Designing a minibinder against Nonomuraea profilin

The target is profilin from Nonomuraea. The site is a patch of strands flanked by helices and loops, with both hydrophobic and charged side chains.

Target sequence: MDVLQHCVDYDVIGSGKFSSAAVIGLDGELLAASEGYAPSPQERHAIVDGFEDLSRVEAAGLKLCGQKFFFISFTGRSLYLKRGPDGAIVVKIKRSIIVAQYVAPIQAPEAGPILESIADELISAGY

Starting 88-residue binder: SLSREELEEMVEAYIDAVEEFIANGMGEEARRVLRRLLIVAYNNGIMRGLIEAIEERIRRGRGRRRERALLARRIALEVLEEMRRRAQ

The two are predicted to dock like this:
């Protein structure tokens, strides 16, 4: 079983706290994604570029599957964004980037630690 | 550049984030995050448009959401004053 696809389906989605998730390569390639979730190539490149130059994300947010999410904070390796009551967390790790979306009533203080723990597990596995 | 509608959506996202932090007992974090966001808005040249959106939210709003918009305006004005002083 693909480690990244297993992580998306069973660790991220399986937590019950995220509605959609993907893992992308540092070159923008879609490496894994939950069912029905596929940020466009342009959206994936904007995510990668955002970690190289945060100012565009800070000013205008990120588009994910056609919907604009606005920048709230950047802490260590993680972008926290919101679209109304719903949110997204984007975590850059050693060789990839995890994108996960959550919907109300889930909130960032609950969702964030879960995704950070998953990110640490992927790093330990060599990603 | 952001449209007027996008600036209004951004203000709502900020208010929702602040409400979430407060609901989780993180009131000081909410203020720090909001201040940081408004410094970012200033540095990216969108503060004027964002303040206009905040003012609109104040005019239309009631209750806790209006209170958060008023807080955002206060912090935005503090950021503007601080940045002017640093430019001297």
């Amino acid at each position: 079983m693909d480690v990244l696809q297993h992580c998306v389906d069973y660790d991220v989605i399986g937590s019950g706290k995220f509605s959609s998730a993907a893992v992308i390569g540092l070159d923008g390639e879609l490496l894994a994604a939950s069912e029905g979730y596929a940020p466009s190539p342009q959206e994936r490149h904007a995510i990668v570029d955002g970690f190289e130059d945060l100012s565009r994300v800070e000013a205008a947010g990120l588009k994910l599957c056609g919907q604009k999410f606005f920048f709230i904070s950047f802490t260590g390796r993680s972008l926290y964004l919101k679209r109304g009551p719903d949110g997204a967390i984007v975590v850059k790790i050693k060789r990839s980037i995890i994108v996960a979306q959550y919907v109300a009533p889930i909130q960032a203080p609950e969702a964030g630690p879960i995704l950070e723990s998953i990110a640490d597990e992927l790093i330990s596995a060599g990603y | 550049s952001l449209s007027r509608e996008e600036l209004e959506e951004m203000v709502e996202a900020y208010i929702d984030a602040v409400e979430e932090f407060i609901a989780n007992g993180m009131g000081e974090e909410a203020r720090r995050v909001l201040r940081r966001l408004l410094i970012v808005a200033y540095n990216n040249g969108i503060m004027r448009g964002l303040i206009e959106a905040i003012e609109e939210r104040i005019r239309r709003g009631r209750g806790r959401r209006r209170e958060r918009a008023l807080l955002a305006r206060r912090i935005a004005l503090e950021v503007l004053e601080e940045m002017r002083r640093r430019a001297q």

Binder helix 1 runs along target K68, F70, I72, K82 and P109, while helix 2 meets target E58, A59, F71 and I72. All structures and binding outcomes here come from computational prediction, not measurement.

Each variant is made from the current lead, initially the starting design, and its substitutions are kept only if predicted binding is improved. Contacts name the binder residue first and its target partner second.

1. Problem: Binder D16 touches target loop residue G84, and V33 grazes I72. What does D16N/V33I do? Solution: Predicted binding is greatly reduced. N16 hydrogen-bonds to the G84 backbone and reaches P85, while I33 packs against I72. These added contacts do not explain the loss.

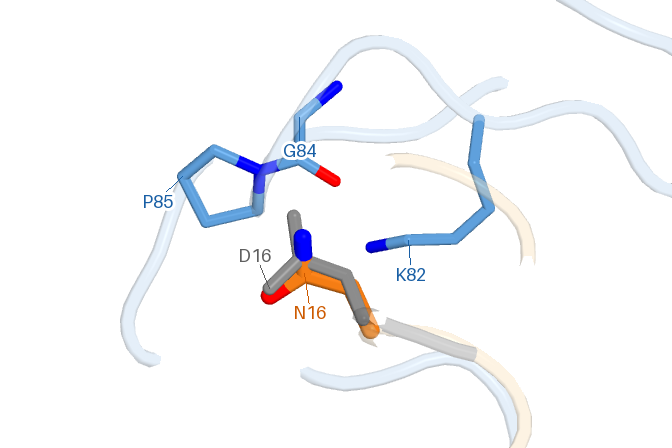
D16N beside target K82, G84 and P85, with the old side chain gray, the new one orange and target residues blue. In every panel, a dashed line is a polar contact in that particular model; the discussion ignores those that don't recur across predictions.

2. Problem: D16 touches G84, and M26, in a binder loop, rests on P109. How does D16N/M26Q fare? Solution: Predicted binding is reduced. N16 again reaches P85, and Q26 only skims P109. Shared with the previous variant, D16N is a suspect, though it is not isolated.

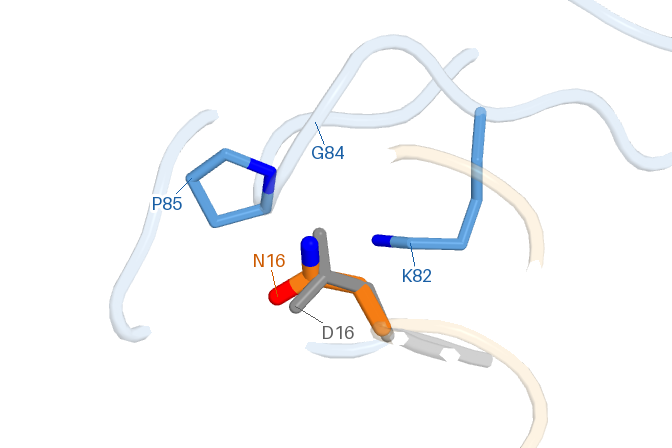
D16N near target K82, G84 and P85.

3. Problem: A17 contacts I72, L37 contacts F71 and I72, and N44 meets A59. What follows from A17G/L37Y/N44S? Solution: Predicted binding is sharply reduced, and the binder cannot be placed reliably. Glycine may loosen helix 1, and tyrosine may fit poorly against the strand.

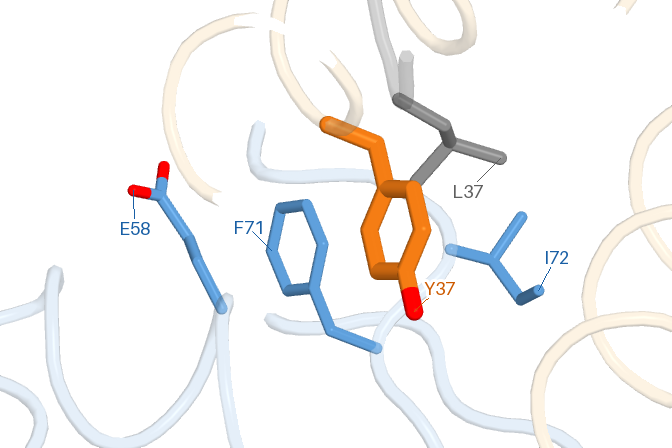
L37Y with target E58, F71 and I72.

4. Problem: D16 lies against G84, and L37 against F71 and I72. What happens with D16S/L37A? Solution: Predicted binding is essentially unchanged. S16 only brushes the target and A37 has no lasting contact, but binder R36 gains a salt bridge to E58. Both old side chains seem dispensable, unless new contacts compensate.

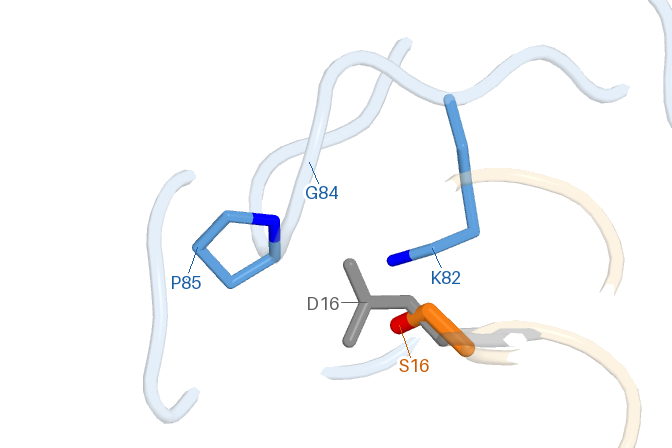
D16S with target K82, G84 and P85.

5. Problem: A13 touches F70 and K82, A17 touches I72, and E20 meets Q107 and salt-bridges to K82. What about A13N/A17L/E20Y? Solution: Predicted binding is greatly reduced, with no dependable pose. Enlarging both alanines may crowd the interface, and tyrosine cannot supply the charge that complements target K82.

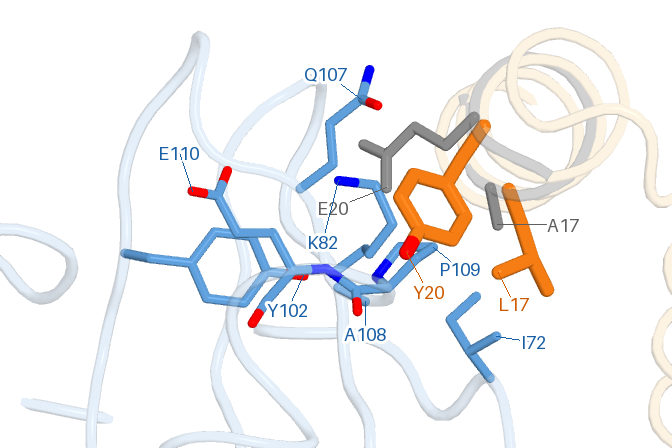
E20Y and A17L, laid onto the earlier design's pose, near target I72, K82, Q107 and P109.

6. Problem: L2 contacts A60, E9 lies on F70, and E20 pairs with K82. How does L2E/E9N/E20H compare? Solution: Predicted binding is much reduced, and the placement becomes uncertain. Removing the acid at binder position 20 again is one plausible cause; charging a hydrophobic contact at position 2 is another.

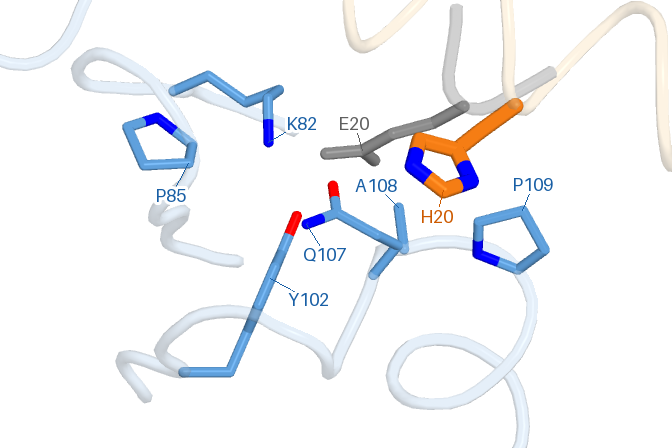
E20H near target K82, Q107 and P109.

7. Problem: M10 touches F70, D16 touches G84, and N24 meets P109 and hydrogen-bonds to Q107. What does M10F/D16E/N24Y do? Solution: It leaves predicted binding greatly reduced. Packing persists, but Y24 lacks the hydrogen bond and binder E6 loses its salt bridge to K68. The added bulk may disturb the seating of helix 1.

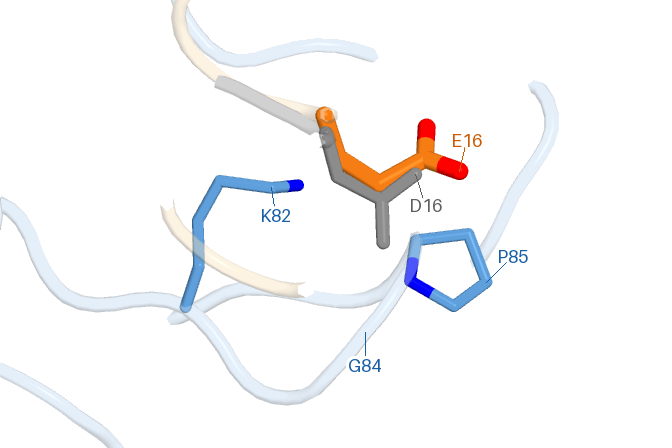
D16E beside target K82, G84 and P85.

8. Problem: D16 meets G84, while L37 covers F71 and I72. What comes of D16H/L37F? Solution: Predicted binding is reduced. H16 touches G84 and P85, but F37 holds no steady contact. Since serine and alanine are tolerated here, awkward bulk is a likelier cause than lost packing.

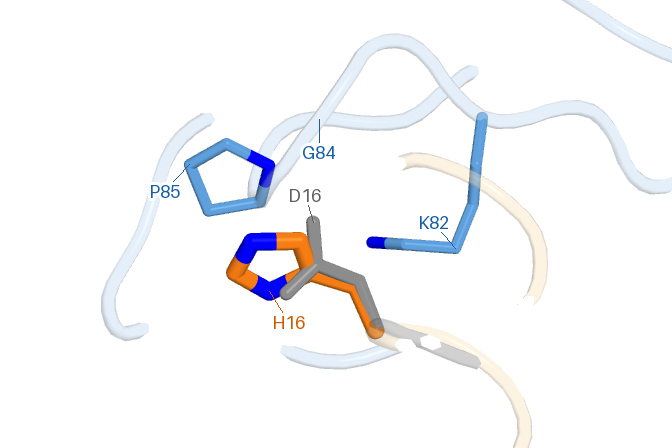
D16H beside target K82, G84 and P85.

9. Problem: M10 rests on F70, and A17 on I72. How does M10W/A17I fare? Solution: Predicted binding is strongly reduced. The binder shifts, with W10 hydrogen-bonding to the A59 backbone and I17 touching I72 and K82. Binder E6 and E20 lose their salt bridges, although E9 picks up K68. Larger side chains probably push helix 1 out of position.

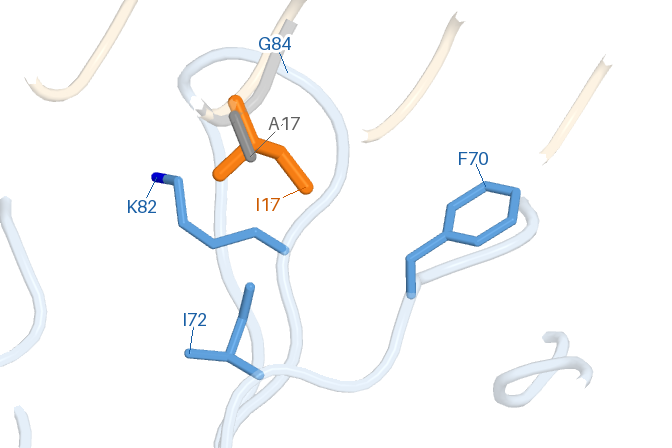
A17I, with the old binder laid onto the new pose, near target F70, I72, K82 and G84.

10. Problem: E6 pairs with K68, E9 touches F70, and M26 touches P109. What follows from E6L/E9D/M26F? Solution: Predicted binding is greatly reduced. L6 and D9 both contact F70, while F26 hardly reaches P109. Leucine cannot form a salt bridge, which may account for part of the loss.

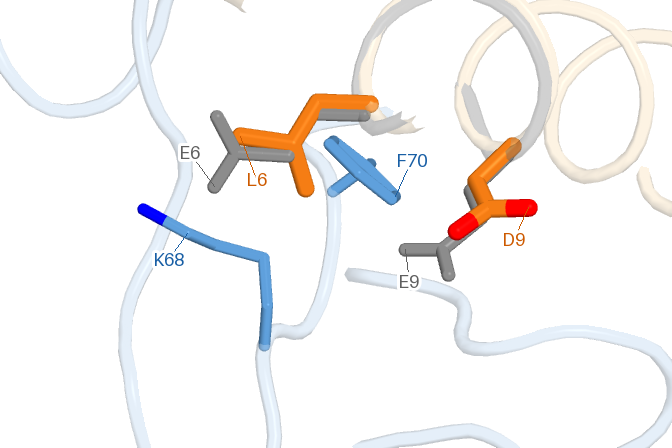
E6L and E9D with target K68 and F70.

11. Problem: Y14 lies on I72, and binder F21 has no stable contact. What does Y14S/F21Y do? Solution: Predicted binding is improved, and this variant becomes the current lead. S14 only grazes F71 and I72, while Y21 packs against P109. Elsewhere, E6 gains F70, E20 gains P109 and R32 reaches T75, as A17 eases off I72. Aromatic rings suit proline's flat face, and serine may let the helix settle, but neither substitution is tested alone.

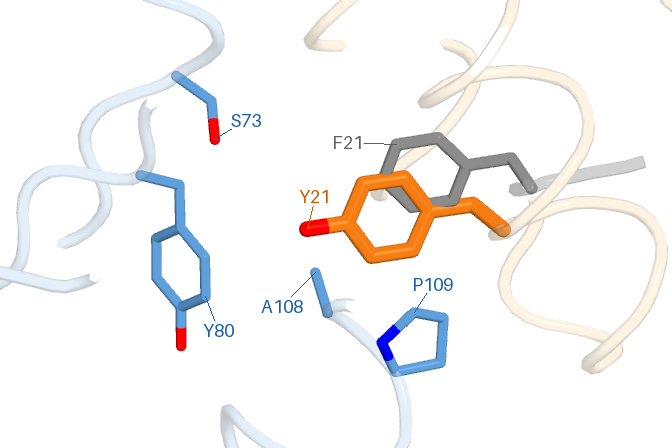
F21Y with target S73, Y80, A108 and P109.

12. Problem: E9 touches F70, E20 contacts K82, Q107 and P109, and V33 now packs against I72. What about E9A/E20P/V33I? Solution: Predicted binding is sharply reduced. In a shifted pose, A9 keeps F70, P20 keeps Q107 and P109, and I33 skims I72. Proline is the likeliest culprit, since it removes the salt bridge and tends to distort helices.

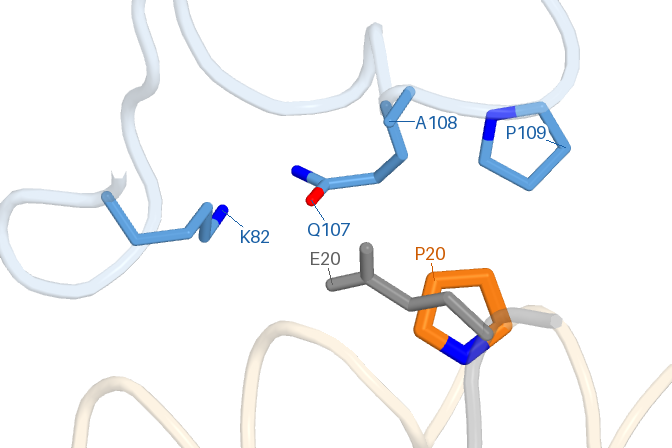
E20P with target K82, Q107, A108 and P109.

13. Problem: E6 pairs with K68 and touches F70, while A17 brushes I72 and K82. How does E6K/A17L compare? Solution: Predicted binding is greatly reduced, and no reliable pose emerges. K6 probably repels target K68, and leucine may be too large for binder position 17.

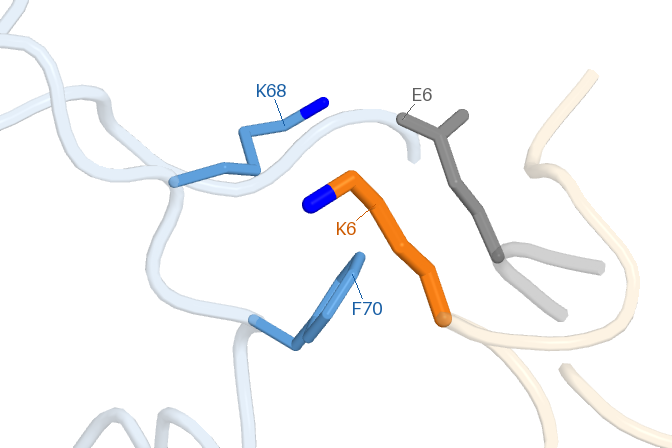
E6K with target K68 and F70.

14. Problem: L2 touches A60 and F70, V33 touches I72, and R36 meets F71 and salt-bridges to E58. What comes of L2Y/V33R/R36K? Solution: Predicted binding is much reduced, with no trustworthy placement. Arginine's charge beside hydrophobic target I72 is a plausible cause, though the other substitutions may contribute.

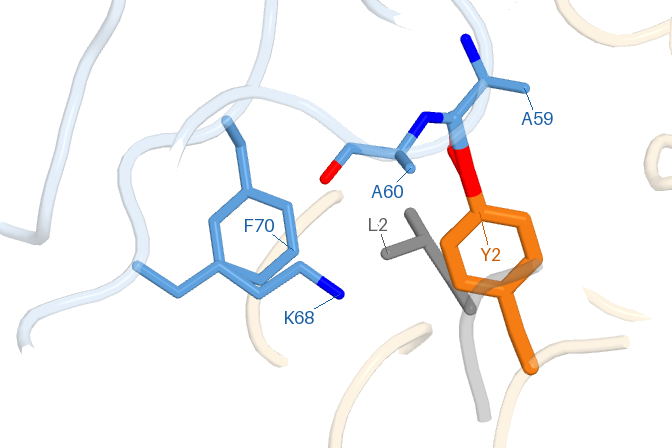
L2Y with target A59, A60, K68 and F70.

15. Problem: M26 rests on P109, and R36 engages E58 and F71. What does M26E/R36H do? Solution: It leaves predicted binding strongly reduced. E26 scarcely meets P109. H36 keeps the packing and hydrogen-bonds to the E58 backbone, but forms no salt bridge. Shorter, mostly neutral histidine may suit this acidic spot less well than arginine.

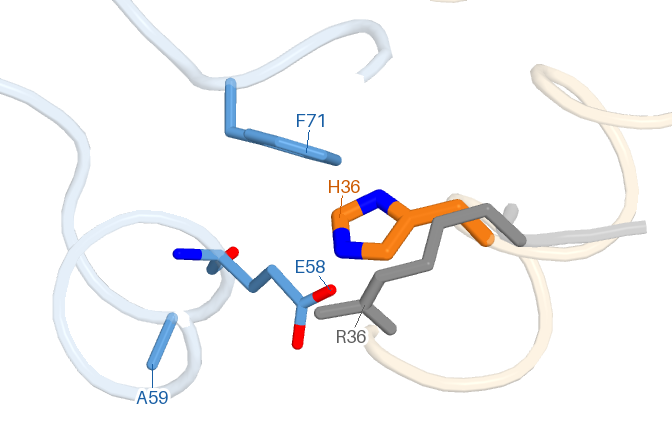
R36H with target E58, A59 and F71.

16. Problem: E6 engages K68 and F70, and V33 sits against I72. How does E6S/V33F fare? Solution: Predicted binding is greatly reduced, and the pose is unresolved. Serine cannot replace the salt bridge, and phenylalanine may overfill the space beside target I72.

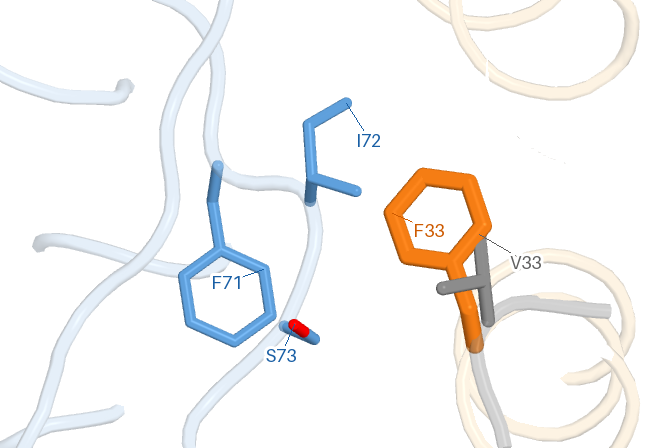
V33F, laid onto the earlier design's pose, with target F71, I72 and S73.

17. Problem: N24 and M26 both touch P109, and V33 touches I72. What follows from N24H/M26Q/V33I? Solution: Predicted binding is improved, making this the current lead. H24 lies on P109, Q26 only grazes it, and I33 packs against I72. Binder E29 gains a hydrogen bond to S73 and R36 gains one to the E58 backbone, while R32 leaves T75. Helix 2 may be better seated. M26Q and V33I also occur in poorer variants, so the credit belongs to the combination.

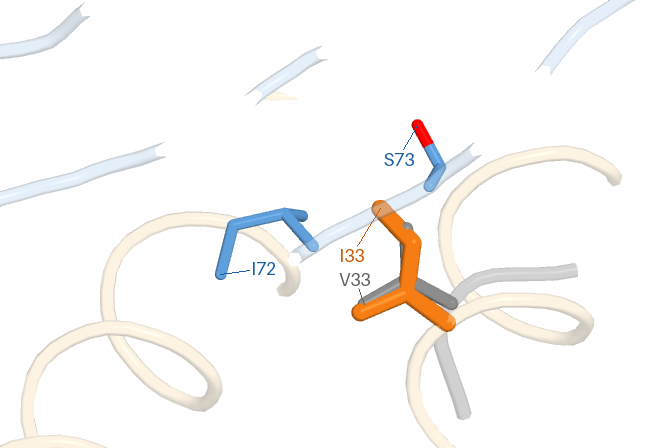
V33I with target I72 and S73.

The best design overall is variant 17, carrying Y14S/F21Y/N24H/M26Q/V33I. Its predicted binding is greatly improved over the start, and its interface is modelled with confidence.

Final sequence: SLSREELEEMVEASIDAVEEYIAHGQGEEARRILRRLLIVAYNNGIMRGLIEAIEERIRRGRGRRRERALLARRIALEVLEEMRRRAQ

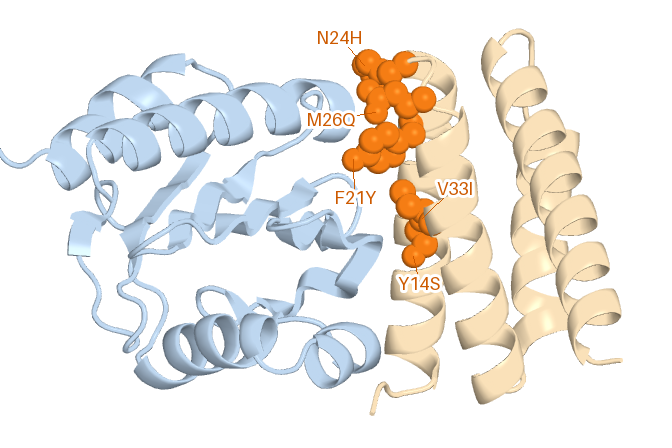
The final complex, with the target pale blue, the binder pale orange and side chains that differ from the start as orange spheres.

The predictions favor a helix whose glutamates, E6 and E20, pair with target K68 and K82. Every variant replacing either fares much worse, though always alongside other substitutions. Binder L2, E6, E9 and M10 surround target F70 with aliphatic carbon, while the rings of Y21 and H24 meet target P109. On helix 2, the favored arrangement is a branched hydrophobic residue at 33 against target I72, a hydrogen-bonding glutamate at 29 for S73, and arginine at 36 for E58 and F71.

The predictions also favor keeping alanine at binder positions 13 and 17, and they accept serine at 14. The combined substitutions suggest avoiding aromatic bulk at 10, 33 and 37, positive charge at 6 and 33, and glycine or proline within helix 1.